The target is a BLUF domain-containing protein from Brevundimonas sp., a member of a family of flavin-based blue-light sensors.

Target sequence: MLERLVYVSTAARRQDLAGQAAAIAEEARTRNLEKGIGGALVAHDGHFVQALEGERPGLDQLLKRLEDDPRHYDLVLVDRWRVEERLFAGWAMAGVAMDAATRAGLDALIADRTLDPRPLVETLRGRAVPMSGTATYSAAAE

The binder is an antibody Fv, numbered sequentially along each chain, with the starting sequence: VH: QVQLVQSGAEVRKPGASVKVSCKASGDNFRKDGYSWVRQAPGQGLEWMGSIILKYEILAYAQKFQGRVTITADESTSTAYMELSSLRSEDTAIYYCARREHGARYLSSWGKGTLVTVSS VL: DIQMTQSPSTLSASIGDRVTITCRASEGISNKLAWYQQKPGKAPKLLIYKASNLQSGAPSRFSGSGSGTDFTLTISSLQPDDFATYYCQQSRSKVFTFGGGTKLEIK

The two are predicted to dock like this:
């Protein structure tokens, strides 16, 4: 059964949130591909916000690992629901290109973690970009 | 097989500082967390702070903020706790404890180091 | 820092008794609670993690329950080796905190 979820957490280290998010995404990418998990990760205002989708057993295992990851604390599962189609197909872990609407949605969810996260997830998908960093391994031609 | 070997007992006068060491065995020194917990005679456990080198995470309990410094040396697999401006109520056993990679609990403990503060 | 309140502070019990010790957090901590056992002159030893998971090597007569703010450690049939002091500890926040302890004495 395909599911999608959103959580919010607080970053344990205040500095370089974008770099931290990139490092987390890089470590997650291979494991997510192996487990059929897709999603997006954004760091905003001292918090991580992540949307994830995949089969229930894989999502359950990933949530257990995330709850104990020392890079964040105060993890709150905002919501989790069944879906019929993937929203993040082809994205093992997307970054997010921030704009005013995305910032407003993130601010709202961080302030009130009981809000319906589904509109924000659609916004995150619409702003999905590759996480910065290791795009290619090809050596320069000599 | 995981062992935490702490430095020996210390005696200090009020106003001085003390530095306790904790040498860890095993392969995961950078990834593991090292916490310091003290216990005054007849009292409960007090968490002081922790360090995780890999993620550059350093945390202190509010009570000790400004007096405690926690460091670690990867080359010797040794964590350190330094407590400054000592008072008689700092007389306690100081434990180091290992937080295994990916865990939020203290799975391995040293035997403790007695620090006595007396005039 | 999150406050952890244990009760009772001292508990007298007989071998074979079912014993419960409680721990209350000052705010919700989900299942981010551990229990430790400490015998006189020894370092604490991890017993339960994530509220209800028994640590490898710990006796099956120990169990933990609870979520949110209220947690319980249960010993189903008290053995001589179980007379010790028990501490709860929250790990939801960046700063960990211990409860005040419960001393379990032989009756």
């Amino acid at each position: 059964m395909l599911e999608r979820l959103v959580y919010v957490s607080t970053a344990a280290r205040r500095q370089d949130l974008a770099g931290q998010a990139a490092a987390i995404a890089e470590e997650a990418r291979t494991r997510n591909l192996e487990k059929g998990i897709g999603g997006a990760l954004v760091a905003h205002d001292g918090h991580f916000v992540q949307a994830l989708e995949g089969e229930r057993p894989g999502l359950d295992q990933l949530l257990k690992r995330l709850e104990d990851d020392p890079r964040h604390y105060d993890l709150v599962l905002v919501d989790r629901w069944r879906v019929e189609e993937r929203l993040f197909a082809g994205w093992a872990m997307a970054g997010v290109a921030m704009d005013a609407a995305t910032r407003a949605g993130l601010d709202a969810l961080i302030a009130d973690r009981t809000l319906d996260p589904r509109p924000l997830v659609e916004t995150l998908r619409g702003r999905a970009v590759p996480m910065s960093g290791t795009a290619t391994y090809s050596a320069a031609a000599e | 097989q995981v062992q935490l070997v702490q430095s020996g007992a210390e005696v200090r006068k009020p106003g001085a500082s003390v530095k306790v060491s904790c040498k860890a065995s095993g392969d995961n020194f950078r990834k593991d967390g090292y916490s310091w917990v003290r216990q005054a005679p007849g009292q409960g456990l007090e968490w002081m702070g922790s360090i995780i080198l890999k993620y550059e995470i350093l945390a202190y309990a509010q009570k000790f903020q400004g007096r405690v410094t926690i460091t670690a040396d990867e080359s010797t697999s040794t964590a350190y706790m330094e407590l400054s401006s000592l008072r008689s109520e700092d007389t306690a056993i100081y434990y180091c404890a290992r937080r295994e990679h990916g865990a939020r609990y203290l799975s391995s403990w040293g035997k403790g180091t007695l620090v006595t503060v007396s005039s | 820092d999150i406050q952890m309140t244990q009760s009772p502070s001292t508990l007298s019990a007989s071998i074979g008794d079912r014993v419960t010790i409680t721990c209350r957090a000052s705010e919700g901590i989900s299942n981010k609670l551990a229990w430790y056992q400490q015998k006189p002159g020894k370092a604490p030893k991890l017993l339960i993690y994530k509220a209800s998971n028994l640590q490898s090597g710990a006796p099956s007569r120990f169990s933990g329950s609870g979520s949110g703010t209220d947690f319980t450690l249960t010993i189903s049939s008290l053995q001589p080796d179980d007379f010790a002091t028990y501490y709860c500890q929250q790990s939801r926040s960046k700063v960990f905190t211990f409860g005040g302890g419960t001393k379990l004495e032989i009756k």

The site centres on target residues E67 to L75, where the acidic end of a helix runs into a loop, together with A12 and R13 from a neighbouring loop. In the starting design, heavy I52, Y55 and I57 gather around target P70, heavy E56 pairs with target R13, and heavy R104 donates hydrogen bonds to the target backbone. Light K32, K50 and R92 form salt bridges with the target's acidic residues. All structures and outcomes here are computed rather than measured, each effect coming from a comparison of predicted interfaces.

## Variant 1: heavy I52P and E56V

Combining heavy I52P with heavy E56V is predicted to be severely damaging relative to the starting design. Heavy I52 originally rests against target P70, and heavy E56 forms a salt bridge with target R13, but the variant cannot be placed reliably on the target. Valine removes the charge and proline may distort CDR-H2, so either could be responsible.

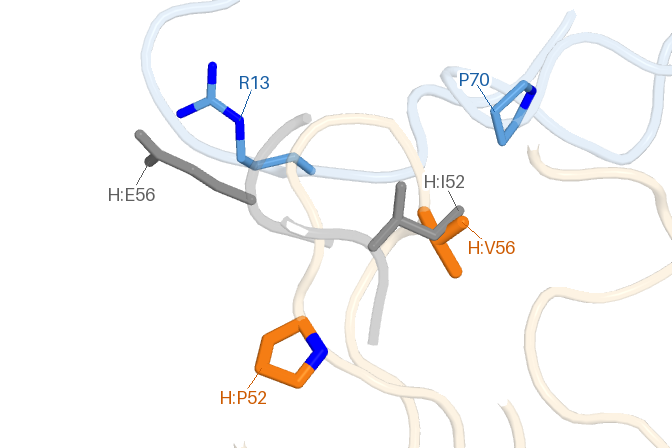
Heavy I52P and E56V are overlaid on the earlier pose near target R13 and P70, with old side chains in gray, new ones in orange and target residues in blue. These views use one predicted model apiece and draw its polar contacts as dashes; the discussion ignores those that don't recur across predictions.

## Variant 2: heavy E56D and light K32Q

With heavy E56D and light K32Q, the antibody outperforms the starting design in silico and becomes the current lead. The shorter aspartate retains the salt bridge to target R13. Light Q32 trades the lysine's salt bridges with target E67 and D68 for a hydrogen bond to the E67 backbone, while light R92 gains one to the backbone of target L75. The interface may be settling into a better fit, although neither mutation can be credited alone.

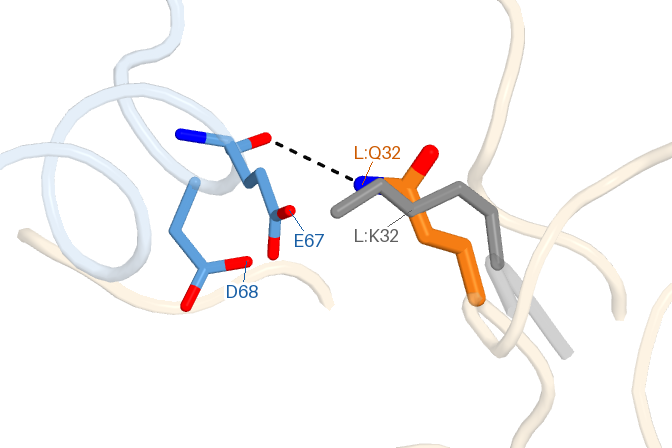
Light K32Q is shown beside target E67 and D68.

## Variant 3: light R92K

Light R92K makes binding less likely, by the model, and is not kept. The lysine still lies against target D74, but loses both the salt bridge to it and the hydrogen bond to the target L75 backbone. Positive charge alone appears insufficient here, probably because the longer reach and branched guanidinium group of arginine are needed to engage both partners.

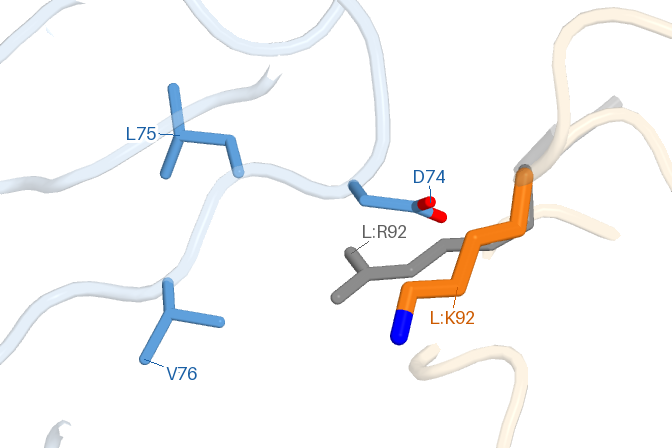
Light R92K is shown with target D74, L75 and V76.

## Variant 4: heavy A103S and light R92S

The pairing of heavy A103S and light R92S underperforms the current lead in silico. Heavy residue 103 only grazes target D68, whether as alanine or serine. Light S92 gives up the arginine's polar interactions and makes just marginal contact with target Y73 and D74. Given the result for lysine at this position, loss of the arginine is the likelier cause.

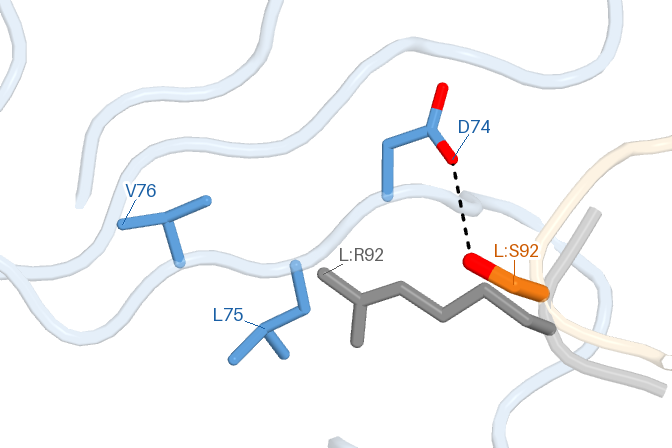
Light R92S is shown with target D74, L75 and V76.

## Variant 5: heavy D56N and light S93A

Heavy D56N with light S93A is predicted to be tolerated, performing about as well as the current lead, which stays in place. Asparagine remains against target R13 without the salt bridge, and light residue 93 merely brushes target Y73 in either form. This suggests that a short polar side chain at heavy 56 can serve without a charge, unless the second mutation masks a loss.

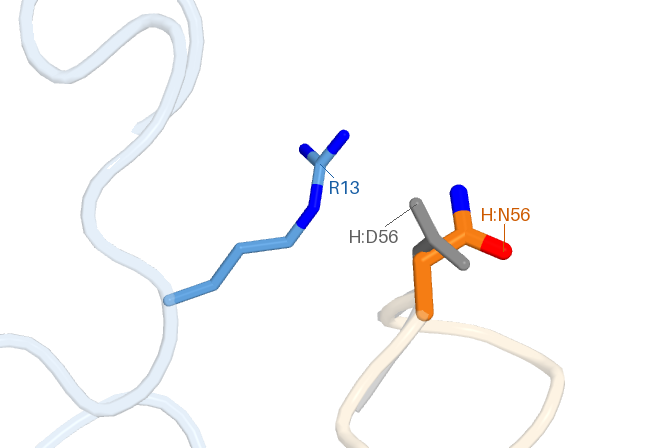
Heavy D56N is shown next to target R13.

## Variant 6: heavy R104E and light K50Q

The variant carrying heavy R104E and light K50Q is far less likely to bind, by the model. In the current lead, heavy R104 hydrogen-bonds to the backbone of target E67, D69 and H72, and light K50 forms a salt bridge with target D68. No dependable complex emerges after mutation. Glutamate cannot donate those hydrogen bonds and is probably repelled by this acidic patch, while glutamine cannot preserve the ion pair.

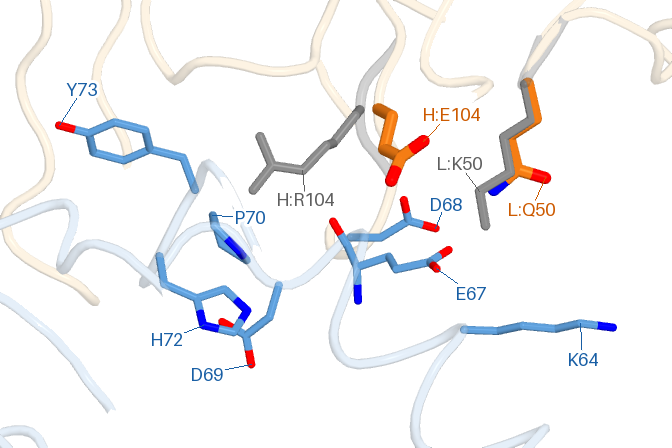
Heavy R104E and light K50Q are overlaid on the earlier pose near target residues including E67, D68, D69 and H72.

## Variant 7: heavy Y55N and G102L

Introducing heavy Y55N and G102L is predicted to be highly damaging. Heavy Y55 normally covers target P70 and R71, and heavy G102 lies at the fringe of target D68, but the variant's binding geometry is uncertain. Asparagine offers much less surface than tyrosine, and leucine may crowd or stiffen CDR-H3. The two effects cannot be separated.

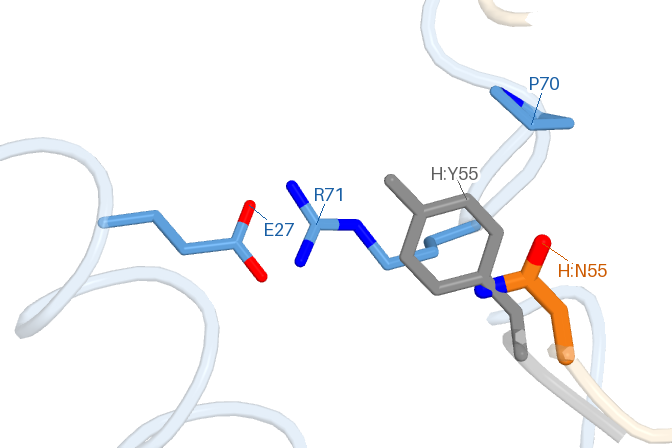
Heavy Y55N is shown with target E27, P70 and R71.

## Variant 8: heavy I52L and Y55L

Heavy I52L and Y55L together underperform the current lead in silico. The leucines keep their predecessors' partners, target P70 for heavy 52 and both P70 and R71 for heavy 55. Elsewhere, however, heavy I57 loses contact with target P70 and heavy R104 no longer rests on target D68. The cluster therefore seems to depend on side-chain shape as well as hydrophobicity.

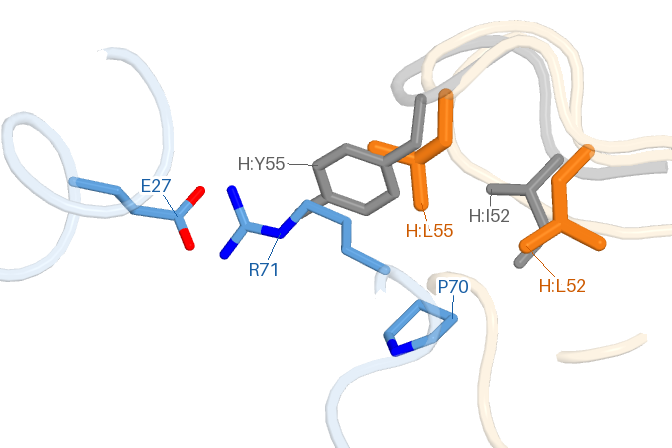
Heavy I52L and Y55L are shown with target E27, P70 and R71.

## Variant 9: heavy Y55I and R99V

With heavy Y55I and R99V, binding becomes much less likely, by the model. The replaced tyrosine lies over target P70 and R71, whereas the arginine only skims target D68 and P70. The variant has no trustworthy placement from which to read new contacts. Isoleucine may substitute poorly for a flat ring, and removing a positive charge near target D68 could add to the cost.

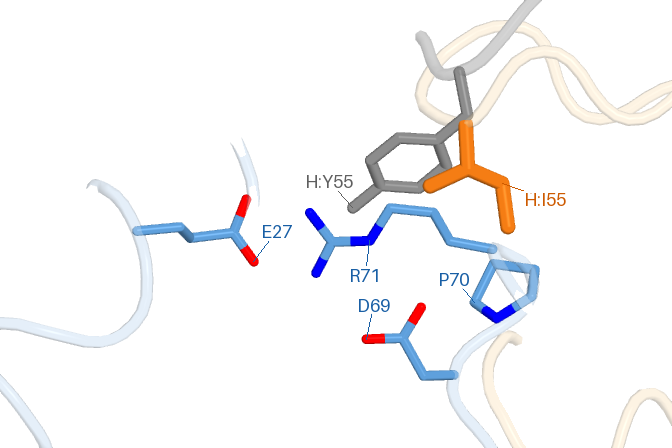
Heavy Y55I is overlaid on the earlier pose near target E27, D69, P70 and R71.

## Variant 10: heavy R104K and light K94L

Heavy R104K combined with light K94L is predicted to be advantageous, and both pass into the current lead. Heavy K104 preserves the hydrogen bonds to the backbone of target E67, D69 and H72. It no longer lies against target D68, which light K50 now does. Light L94 replaces a hydrogen bond to the target A12 backbone with nonpolar contact to that residue, and stays against target Y73. Leucine plausibly suits this surface better, but the gain belongs to the pair.

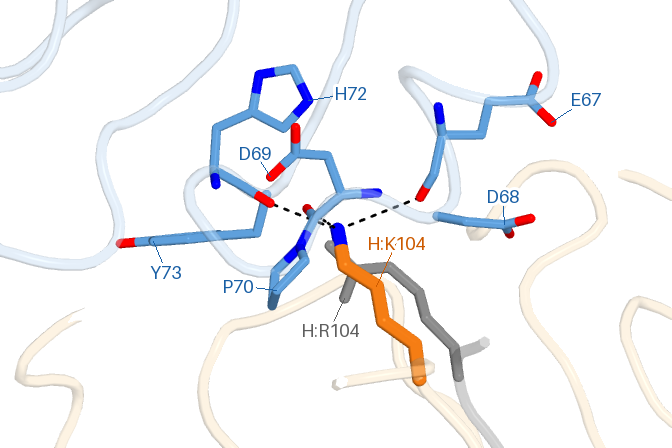
Heavy R104K is shown with target E67, D68, D69, P70, H72 and Y73.

## Variant 11: light V95P

Light V95P outperforms the current lead in silico and is carried forward. Neither valine nor proline makes lasting contact with the target, so the effect appears indirect. Heavy D56 gains a backbone hydrogen bond to target R13, heavy R99 hydrogen-bonds to target Y73, and heavy K104 settles against the same tyrosine. Packing is lost between light K50 and target D68, and between light L94 and target A12. Proline may restrict CDR-L3 to a conformation that seats the neighbouring loops more favourably.

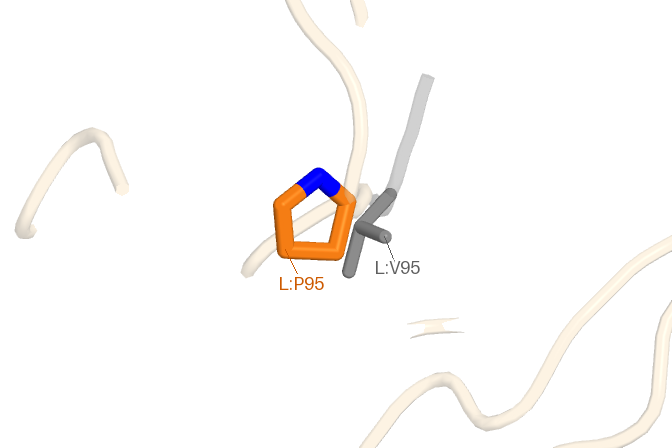
Light V95P is shown, with no target residue near enough to draw.

## Variant 12: heavy I57W and light F96S

For heavy I57W with light F96S, the prediction is strongly damaging. Heavy I57 contacts target A12, P70 and R71, whereas tryptophan meets A12 and R13, perhaps because it is too bulky for the original space. Light S96 loses the phenylalanine's aromatic contact with target Y73. Two nonpolar patches are thus disturbed at once, and a new hydrogen bond from light Q32 to target D68 does not compensate.

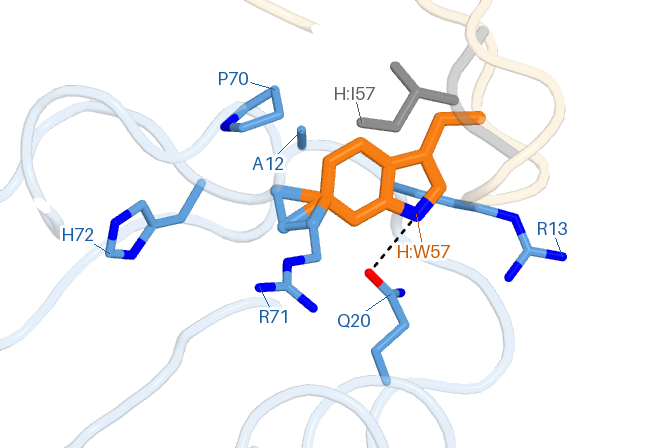
Heavy I57W is shown among target residues including A12, R13, P70 and R71.

## Variant 13: light S91L

Light S91L underperforms the current lead in silico by a wide margin. The serine makes only glancing contact with target Y73, and leucine finds no stable partner on the target. Meanwhile, heavy R99 loses its hydrogen bond to target Y73, and heavy K104 loses its bond to the target D69 backbone. The larger side chain probably displaces CDR-H3, illustrating how a residue with little direct contact can support those that have more.

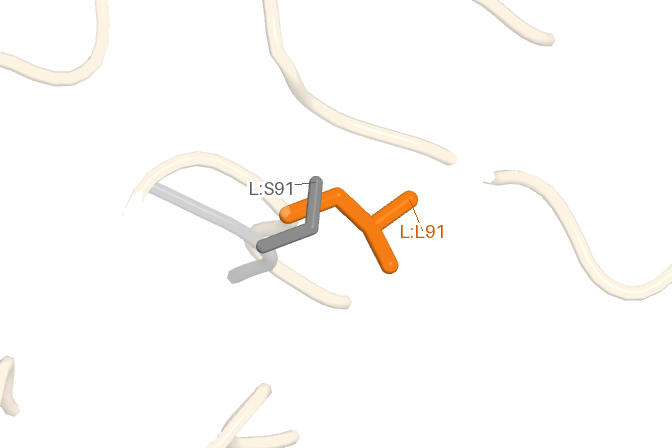
Light S91L is shown, with no target residue within drawing range.

## Variant 14: heavy Y55Q and D56W

Heavy Y55Q and D56W leave the antibody far less likely to bind, by the model. In the current lead, both positions make backbone hydrogen bonds with target R13, heavy D56 adds a salt bridge to it, and heavy Y55 covers target P70 and R71. The variant adopts no well-defined arrangement on the target. Losing the ring at one position, adding bulk at the next, or both may disrupt the fit of CDR-H2.

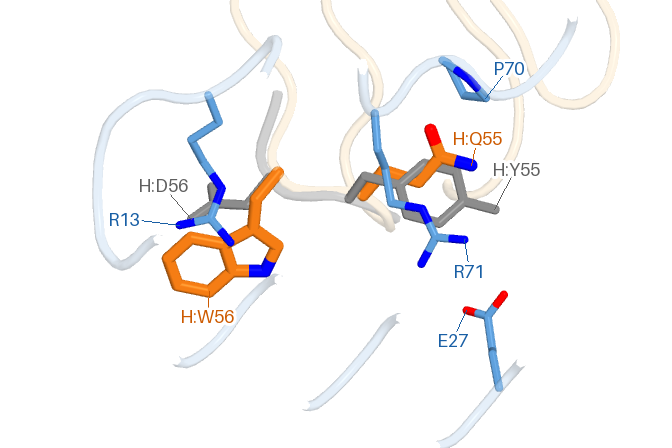
Heavy Y55Q and D56W are overlaid on the earlier pose near target R13, E27, P70 and R71.

## The resulting design

Variant 11 is the best design overall and far outperforms the starting antibody in silico, with a confidently predicted interface. It carries heavy E56D and R104K together with light K32Q, K94L and V95P.

Final sequence: VH: QVQLVQSGAEVRKPGASVKVSCKASGDNFRKDGYSWVRQAPGQGLEWMGSIILKYDILAYAQKFQGRVTITADESTSTAYMELSSLRSEDTAIYYCARREHGAKYLSSWGKGTLVTVSS VL: DIQMTQSPSTLSASIGDRVTITCRASEGISNQLAWYQQKPGKAPKLLIYKASNLQSGAPSRFSGSGSGTDFTLTISSLQPDDFATYYCQQSRSLPFTFGGGTKLEIK

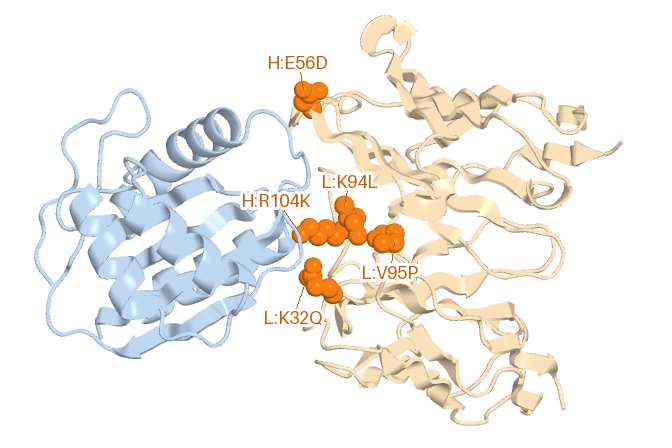
The whole final complex is shown with the target in pale blue, the binder in pale orange and the side chains that differ from the start as orange spheres.

The predictions favour a closely fitted nonpolar cluster around target P70 and R71, supplied by heavy I52, Y55 and I57, with a short polar residue at heavy 56 against target R13. Along the acidic stretch, they favour a positive hydrogen-bond donor at heavy 104 facing the target backbone, lysine at light 50 beside target D68, and specifically arginine at light 92 for target D74 and L75. Light 32 can be neutral. Target Y73 is best enclosed by light L94 and F96 and heavy R99 and K104, apparently supported by a small residue at light 91 and proline at light 95.

The clearest changes to avoid, because they are tested alone, are enlarging light 91 to leucine and replacing the arginine at light 92. Paired mutations also argue, less directly, against an acid at heavy 104, proline at heavy 52, tryptophan at heavy 56 or 57, and removal of the aromatic rings at heavy 55 and light 96.